# Side-chain swaps in a nanobody directed at Csm2

The site studied on Csm2, a CRISPR system Cms protein, posed a problem of mixed chemistry. Acidic and basic side chains lay beside aliphatic and aromatic ones, on helices and loops, so a binder had to cover greasy surface while accommodating charges of both signs. All structures and outcomes described here were computed, and none came from a binding experiment.

Target sequence: MKLTEENYVKTAENVIKKLIQEIEQKKSRIGLVTTSKIRNLLAMTAEIYNDVINSTDERLSQEVIGRINYLKVRVVYEAGREPSVKNFVVGAELLDCLDDIKGSRKQFLLFSRYMEALVAYRKFYGQKDE

Starting nanobody (VHH) sequence: DVQLQESGGGLVQAGGSLRLSCAASGSVSSMAMMGWWRQAPGKEREFVARIWKDGDIDLADSVKGRFTISIDSAENTLALQMNRLKPEDTAVYYCFAFRGGAYWGQGTQVTVSS

In silico complex, binder last:
Amino acid sequence: MKLTEENYVKTAENVIKKLIQEIEQKKSRIGLVTTSKIRNLLAMTAEIYNDVINSTDERLSQEVIGRINYLKVRVVYEAGREPSVKNFVVGAELLDCLDDIKGSRKQFLLFSRYMEALVAYRKFYGQKDE
Amino acid sequence: DVQLQESGGGLVQAGGSLRLSCAASGSVSSMAMMGWWRQAPGKEREFVARIWKDGDIDLADSVKGRFTISIDSAENTLALQMNRLKPEDTAVYYCFAFRGGAYWGQGTQVTVSS
């Protein structure tokens, strides 16, 4: 899935709704991913984000691309540790979104905003501080 | 925990109407989503209708144009208005709510005679 300026907010909302529907349909004992766990995933982007926002080149450096590739490894690791995180990572298509960055500064910044939107909608559809 | 209690079920002739209500122990405005499912004898539980916190509504194709889902904030209830009922609508109807987890009511019997 490729994120755009026009779609990333609605996409994030639809992801959260879909995760809730999957719980509804399956009567799963695996709960909805917590805001805290989504924020942990977003925090992994923080140092990369700071470097990217301070650069003006639309093509990301090979160092930044390498750090994004390693970020994928960290996301996979967290998904493997926590079933609720796995459901979130798969449902939000995070690995595909990361692959679609393809060295684009614009696309990396969209990914970061998408993650913030996911946090926002998780809070909107969740109870206080879960 | 959220406690859900359905009411309004009963026997009605085909073409008739019924209104189901679901009372909730927590504020209905705090639910991420509420809805109705049903289970006919010998069949699996199937989706009927849901209403999201943002007001979006989903209806099963088999009930579109006949059933209306709504929230009454003043009474703190979820409602299902069922019009032009058919024998195929005969089922136990279950209220559902999502608030941090999934909650189900005990169900109310709806029987539509031909």

Residues are numbered sequentially along each chain, with no antibody numbering scheme. Each variant carried one swap in the binder and was compared with the incumbent, the best design up to that point.

## 1. Phenylalanine 96 to aspartate

Phe96, in the binder's CDR3, rested against target Glu24. The aspartate variant was predicted to bind far worse, and no reliable placement on the target emerged. The swap removed a broad ring and put a carboxylate near another, so lost packing and repulsion may both have contributed.

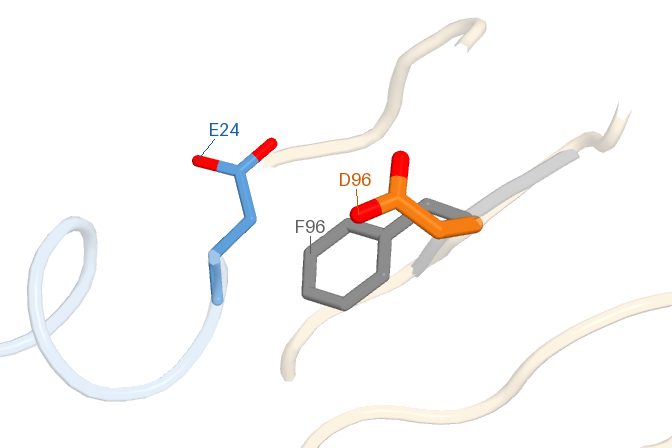
Phenylalanine 96 to aspartate, overlaid on the earlier design's pose near target Glu24, with the old side chain gray, the new one orange and target residues blue. Dashes in these pictures mark polar contacts in a single prediction; the text follows the consensus of the predictions, so the two can differ.

## 2. Phenylalanine 96 to arginine

The same ring beside target Glu24 was next exchanged for a positive side chain. Engagement was expected to be severely impaired, and the binding geometry was uncertain. Although arginine could in principle pair with glutamate, charges of both signs had now failed, suggesting that the position needed a nonpolar surface.

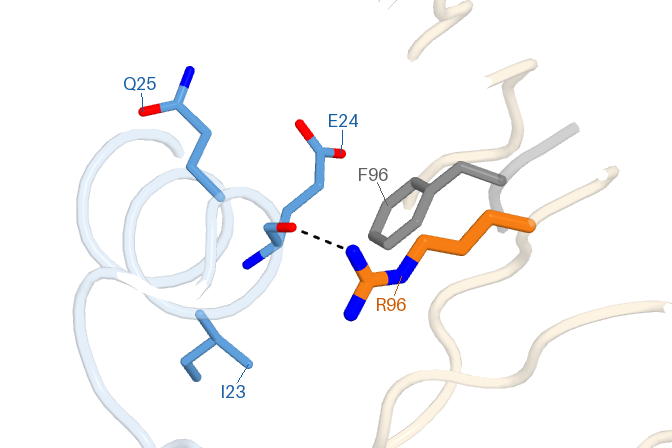
Phenylalanine 96 to arginine, with target Ile23, Glu24 and Gln25.

## 3. Alanine 102 to proline

Ala102, in CDR3, only grazed target Ile23. Of the incumbent and the proline variant, the incumbent was by far the better predicted binder, and the variant had no dependable pose. So slight a contact hardly explained the loss. Proline, which restricts the backbone and lacks an amide hydrogen, may have distorted the loop.

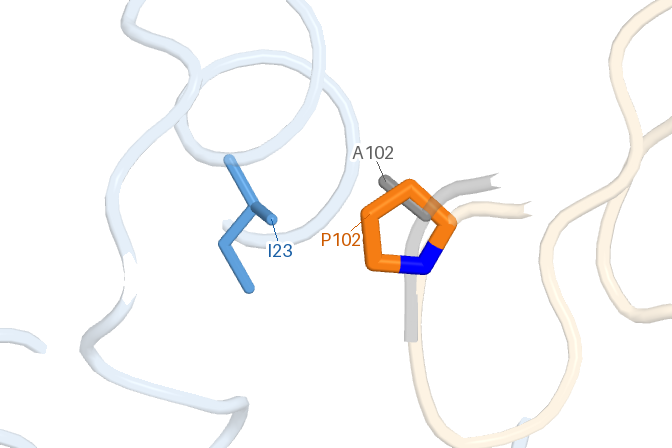
Alanine 102 to proline, beside target Ile23.

## 4. Arginine 50 to leucine

Arg50, in CDR2, lay against target Gln21 and formed a salt bridge with Glu24. With leucine introduced, the modelled complex was much weaker and its arrangement unresolved. Leucine offered packing but no charge, which probably left the target carboxylate poorly compensated.

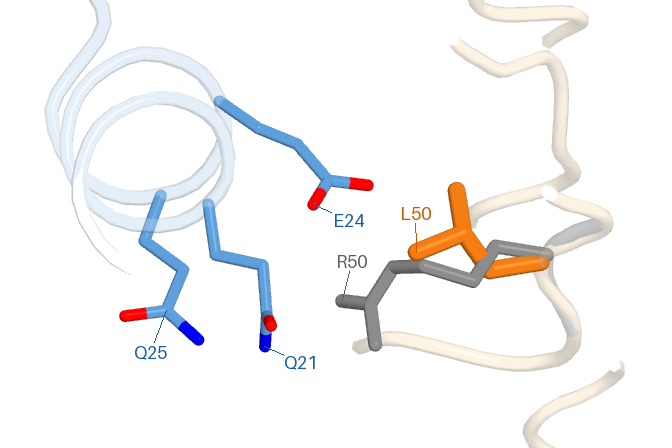
Arginine 50 to leucine, overlaid on the earlier pose near target Gln21, Glu24 and Gln25.

## 5. Arginine 50 to proline

Proline was also tried in place of the arginine that met target Gln21 and Glu24. This swap was predicted to leave the binder far less able to bind, with no credible docking. Like leucine, proline could not form the salt bridge, and it may additionally have disturbed the binder's strand.

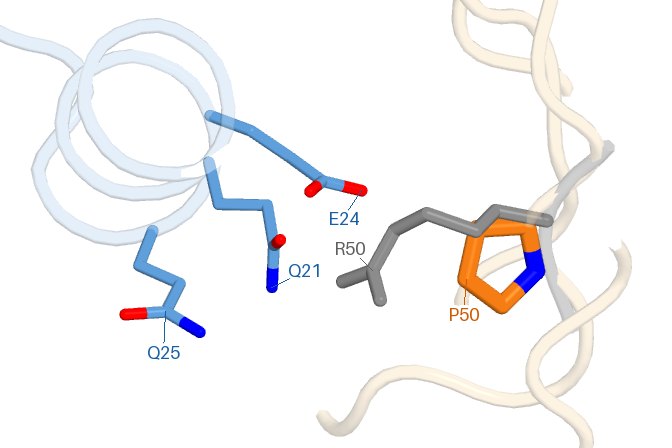
Arginine 50 to proline, superimposed on the earlier pose with target Gln21, Glu24 and Gln25.

## 6. Glycine 100 to leucine

Gly100, in CDR3, made marginal contact with target Gln127. The leucine variant was computed to bind much less avidly than the incumbent and could not be placed with confidence. The loop may have lacked room for a side chain, or needed a backbone shape that glycine adopts most easily.

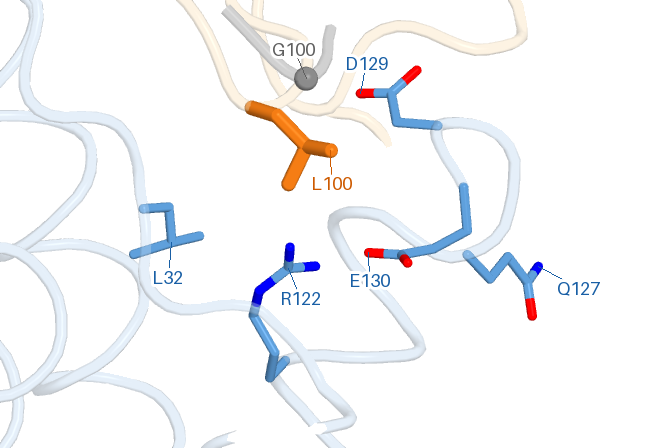
Glycine 100 to leucine, with target Leu32, Arg122, Gln127, Asp129 and Glu130.

## 7. Tryptophan 52 to aspartate

Trp52, in CDR2, spread across target Lys17, Ile20 and Gln21. The aspartate variant probably bound far worse, according to the prediction, which yielded no trustworthy pose. A short carboxylate presumably could not replace the indole's coverage of the helix, even with a lysine nearby.

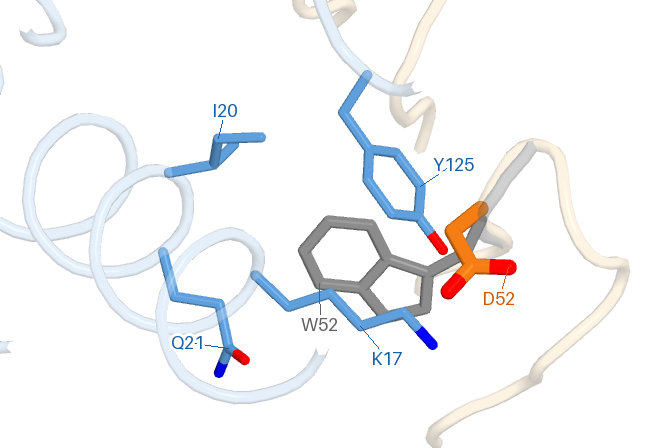
Tryptophan 52 to aspartate, overlaid on the earlier pose with target Lys17, Ile20, Gln21 and Tyr125.

## 8. Glycine 100 to alanine

The glycine at the edge of target Gln127 was given just a methyl group. Predicted engagement was greatly impaired, and no convincing complex emerged. Since alanine and leucine both failed, the likely requirement was glycine itself, for its backbone freedom or the close approach it allows.

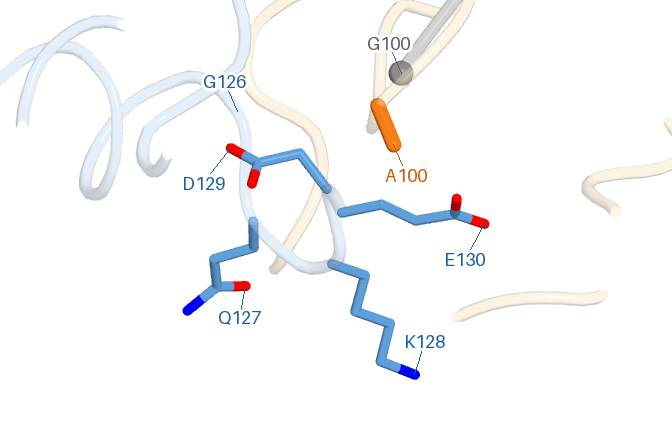
Glycine 100 to alanine, beside the target stretch from Gly126 to Glu130.

## 9. Phenylalanine 98 to tyrosine

Phe98, in CDR3, sat against a hydrophobic patch formed by target Ile20, Ile23 and Leu32. Between the incumbent and the tyrosine variant, the better predicted binder was the variant, which became the new incumbent. Tyr98 kept the same partners, as expected of a similar ring. No hydrogen bond from its hydroxyl to the target appeared, so the contacts did not explain the gain.

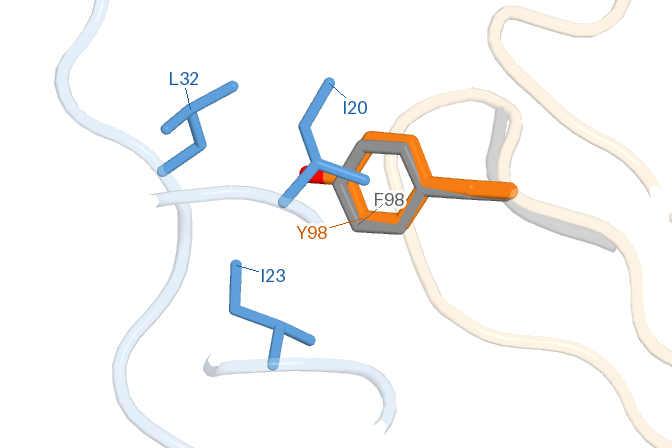
Phenylalanine 98 to tyrosine, with target Ile20, Ile23 and Leu32.

## 10. Alanine 32 to glycine

Ala32, in CDR1, leaned on target Tyr125. With glycine introduced, the modelled complex was tighter, and the swap was carried forward alongside Tyr98.

Gly32 only brushed target Tyr125 and Gln127, but other contacts shifted. Binder Asp54 gained packing against Tyr125, Tyr98 reached target Gly126, and Gly100 formed a backbone-to-backbone hydrogen bond with Gly126. Binder Lys53 lost its hydrogen bond to the backbone of target Phe124. Removing the methyl group may have let the loops settle more closely around this segment.

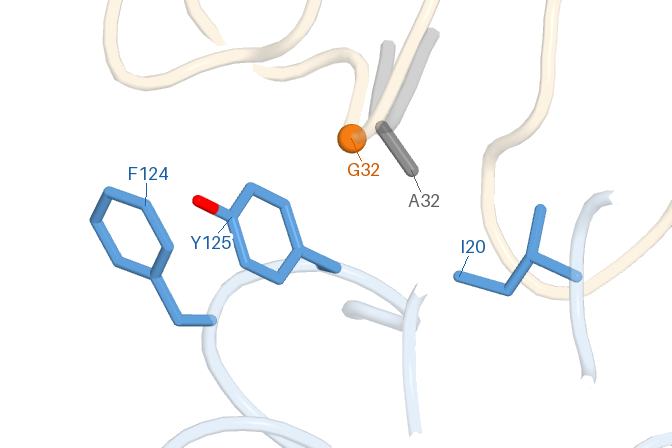
Alanine 32 to glycine, with target Ile20, Phe124 and Tyr125.

## 11. Methionine 33 to alanine

Met33, in CDR1, lay against target Glu24. Shortening it to alanine was predicted to leave the binder less able to bind, and the incumbent stood. Ala33 made no lasting contact with the target, suggesting that methionine's reach supplied useful packing around the glutamate.

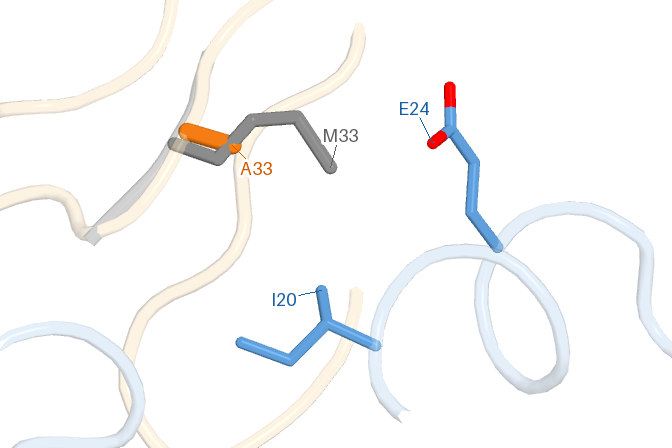
Methionine 33 to alanine, near target Ile20 and Glu24.

## 12. Tyrosine 98 to arginine

Binder Tyr98 covered target Ile20, Ile23, Leu32 and Gly126. The arginine variant was expected to bind far less avidly than the incumbent, and its position on the target was uncertain. A flexible, charged side chain was probably a poor substitute for a ring on this hydrophobic patch.

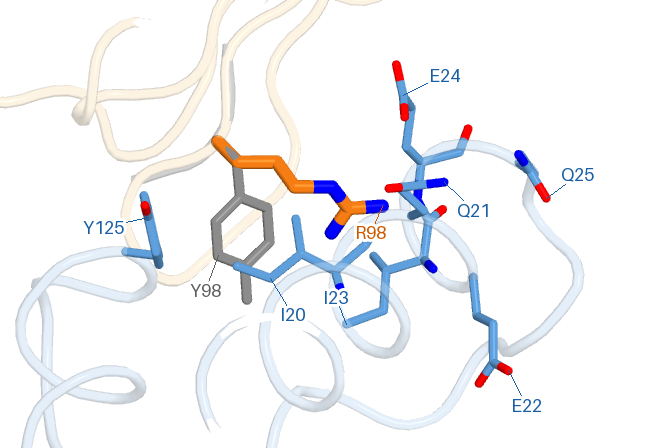
Tyrosine 98 to arginine, overlaid on the earlier pose with target Ile20 through Gln25 and Tyr125.

## 13. Alanine 102 to phenylalanine

Binder Ala102, in light contact with target Ile23, was enlarged to an aromatic ring. The variant was predicted to bind worse and was not kept.

Phe102 reached target Ile20, Ile23 and Glu24, but binder Met33 lost Glu24 and Tyr98 lost Ile23. The ring seemed to displace established contacts, a cost that apparently outweighed both its own packing and the separation of binder Arg45 from the like-charged target Lys26.

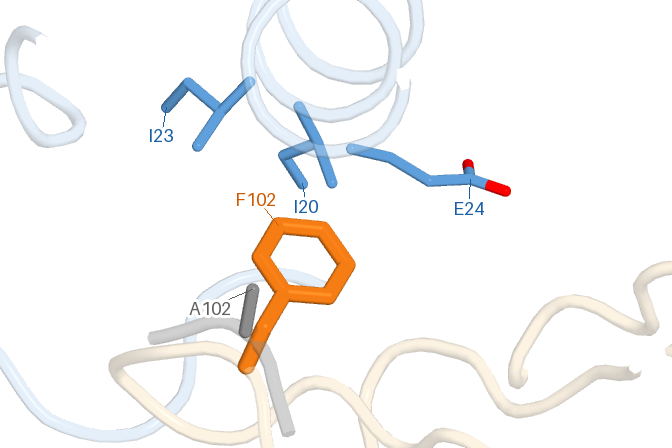
Alanine 102 to phenylalanine, with target Ile20, Ile23 and Glu24.

## 14. Arginine 50 to asparagine

Binder Arg50, which touched target Gln21 and paired with Glu24, was exchanged for a neutral amide. Engagement was expected to be severely impaired, and no well-defined pose was found. Polarity alone seemed insufficient: asparagine, leucine and proline all lacked arginine's length and positive charge.

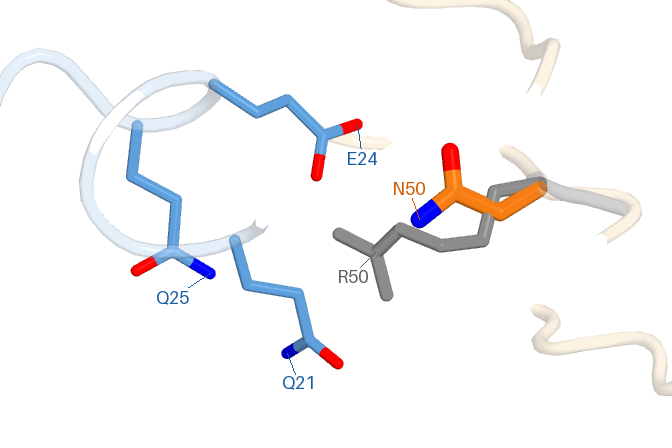
Arginine 50 to asparagine, placed on the earlier pose near target Gln21, Glu24 and Gln25.

## 15. Aspartate 54 to asparagine

Asp54, in CDR2, formed a salt bridge with target Lys17 but also lay near the like-charged Glu13. It rested against target Phe124 and Tyr125 and hydrogen-bonded to the latter. Of the two designs, the asparagine variant was the better predicted binder and became the incumbent.

Asn54 kept the aromatic contacts and the bond to Tyr125, gave up the salt bridge, and gained a hydrogen bond to Glu13. Turning a repulsion into a hydrogen bond was probably worth the lost ion pair, especially as binder Asp56 still paired with Lys17.

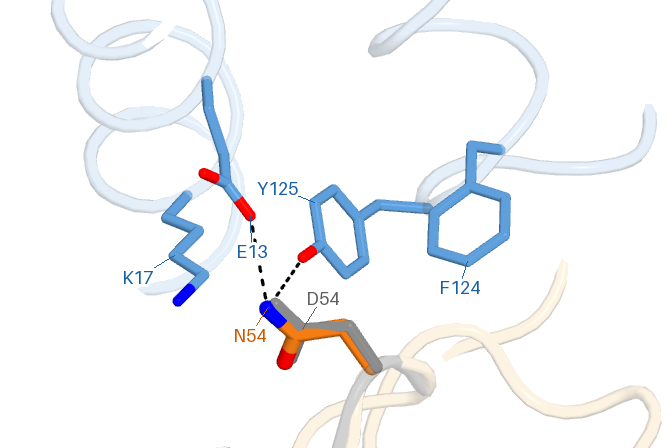
Aspartate 54 to asparagine, with target Glu13, Lys17, Phe124 and Tyr125.

## 16. Tyrosine 98 to glutamate

The binder's ring over target Ile20, Ile23, Leu32 and Gly126 was replaced with an acid. The resulting complex was predicted to be much weaker, and Tyr98 was retained.

Glu98 touched only Ile20. Binder Gly32 and Lys53 gained hydrogen bonds to the backbones of target Tyr125 and Phe124, respectively, and binder Arg99 no longer lay near target Lys128, but these changes did not compensate. As with arginine, a charged group appeared unable to cover the hydrophobic patch.

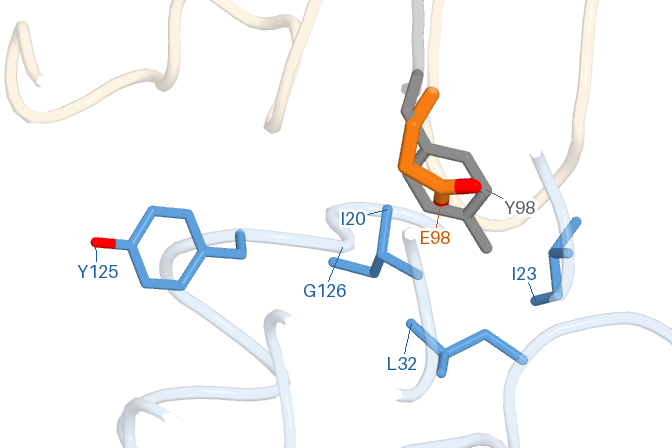
Tyrosine 98 to glutamate, with target Ile20, Ile23, Leu32, Tyr125 and Gly126.

## 17. Arginine 99 to aspartate

Arg99, in CDR3, lay along target Gln127, close to the like-charged Lys128. Reversing its charge was predicted to leave the binder about as able to bind, and the incumbent stayed. Asp99 kept the Gln127 contact and removed the like-charge pairing without forming a salt bridge. Charge seemed to matter little here, perhaps because water screened it.

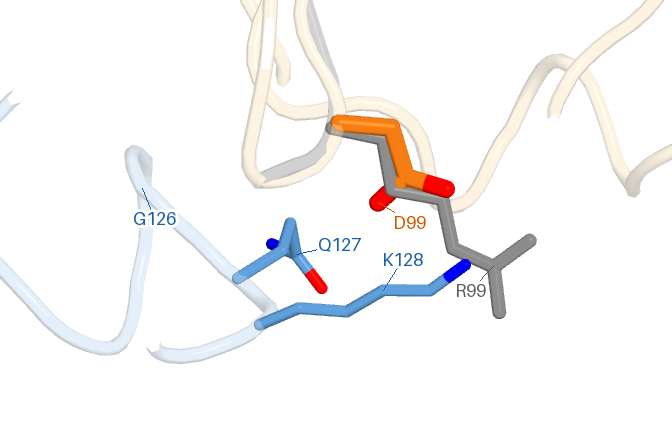
Arginine 99 to aspartate, beside target Gly126, Gln127 and Lys128.

## 18. Tyrosine 103 to histidine

Tyr103, in CDR3, had no persistent contact with the target. The histidine variant was expected to bind much as the incumbent did, and it was not adopted. His103 also stayed clear of the target, consistent with a position outside the interface.

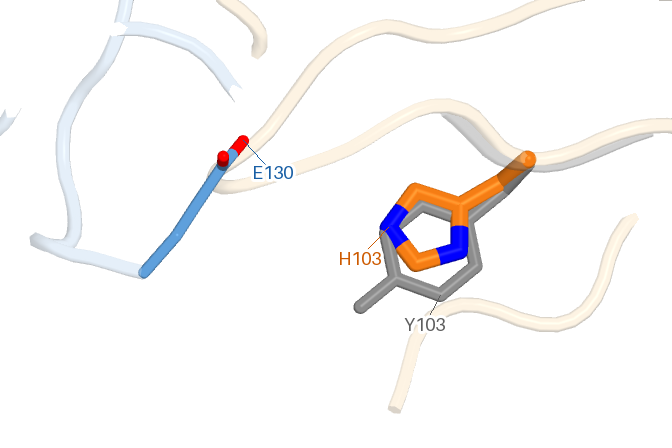
Tyrosine 103 to histidine, shown with target Glu130.

## The design and its interface

The best design combined phenylalanine 98 to tyrosine, alanine 32 to glycine and aspartate 54 to asparagine. It was predicted to bind far better than the starting nanobody, with a confidently modelled interface.

Final sequence: DVQLQESGGGLVQAGGSLRLSCAASGSVSSMGMMGWWRQAPGKEREFVARIWKNGDIDLADSVKGRFTISIDSAENTLALQMNRLKPEDTAVYYCFAYRGGAYWGQGTQVTVSS

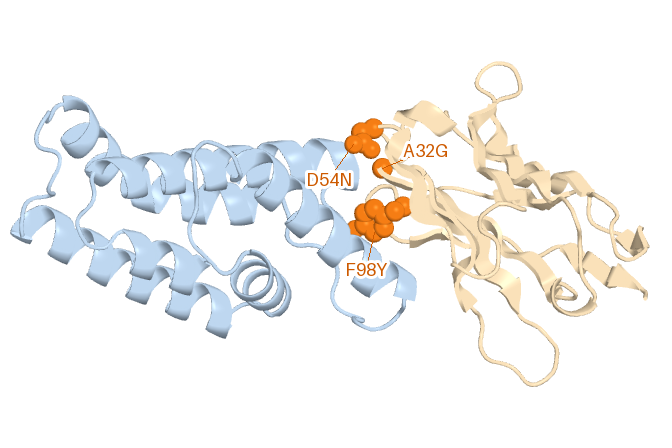
The final complex, with the target pale blue, the binder pale orange and the side chains that differ from the start as orange spheres.

The predictions favored an aromatic ring at binder position 98, tyrosine over phenylalanine, on the patch formed by target Ile20, Ile23 and Leu32. They also favored the broad Trp52 across the neighboring helix surface. Target Glu24 was best served by a salt bridge from binder Arg50, with Phe96 and Met33 packed around it. Framework Trp37 hydrogen-bonded to the same glutamate, although it was never varied.

Near target Glu13 and Tyr125, the predictions preferred a neutral amide at binder position 54, leaving Asp56 to pair with target Lys17. Beside target Tyr125 to Gln127, they preferred glycine at binder positions 32 and 100. Positions 99 and 103 each tolerated the one swap tried.

The changes to avoid, on these predictions, were charge at binder positions 96 and 98, loss of arginine at 50, a small acid at 52, shortening at 33, a side chain at 100, and proline or a bulky ring at 102.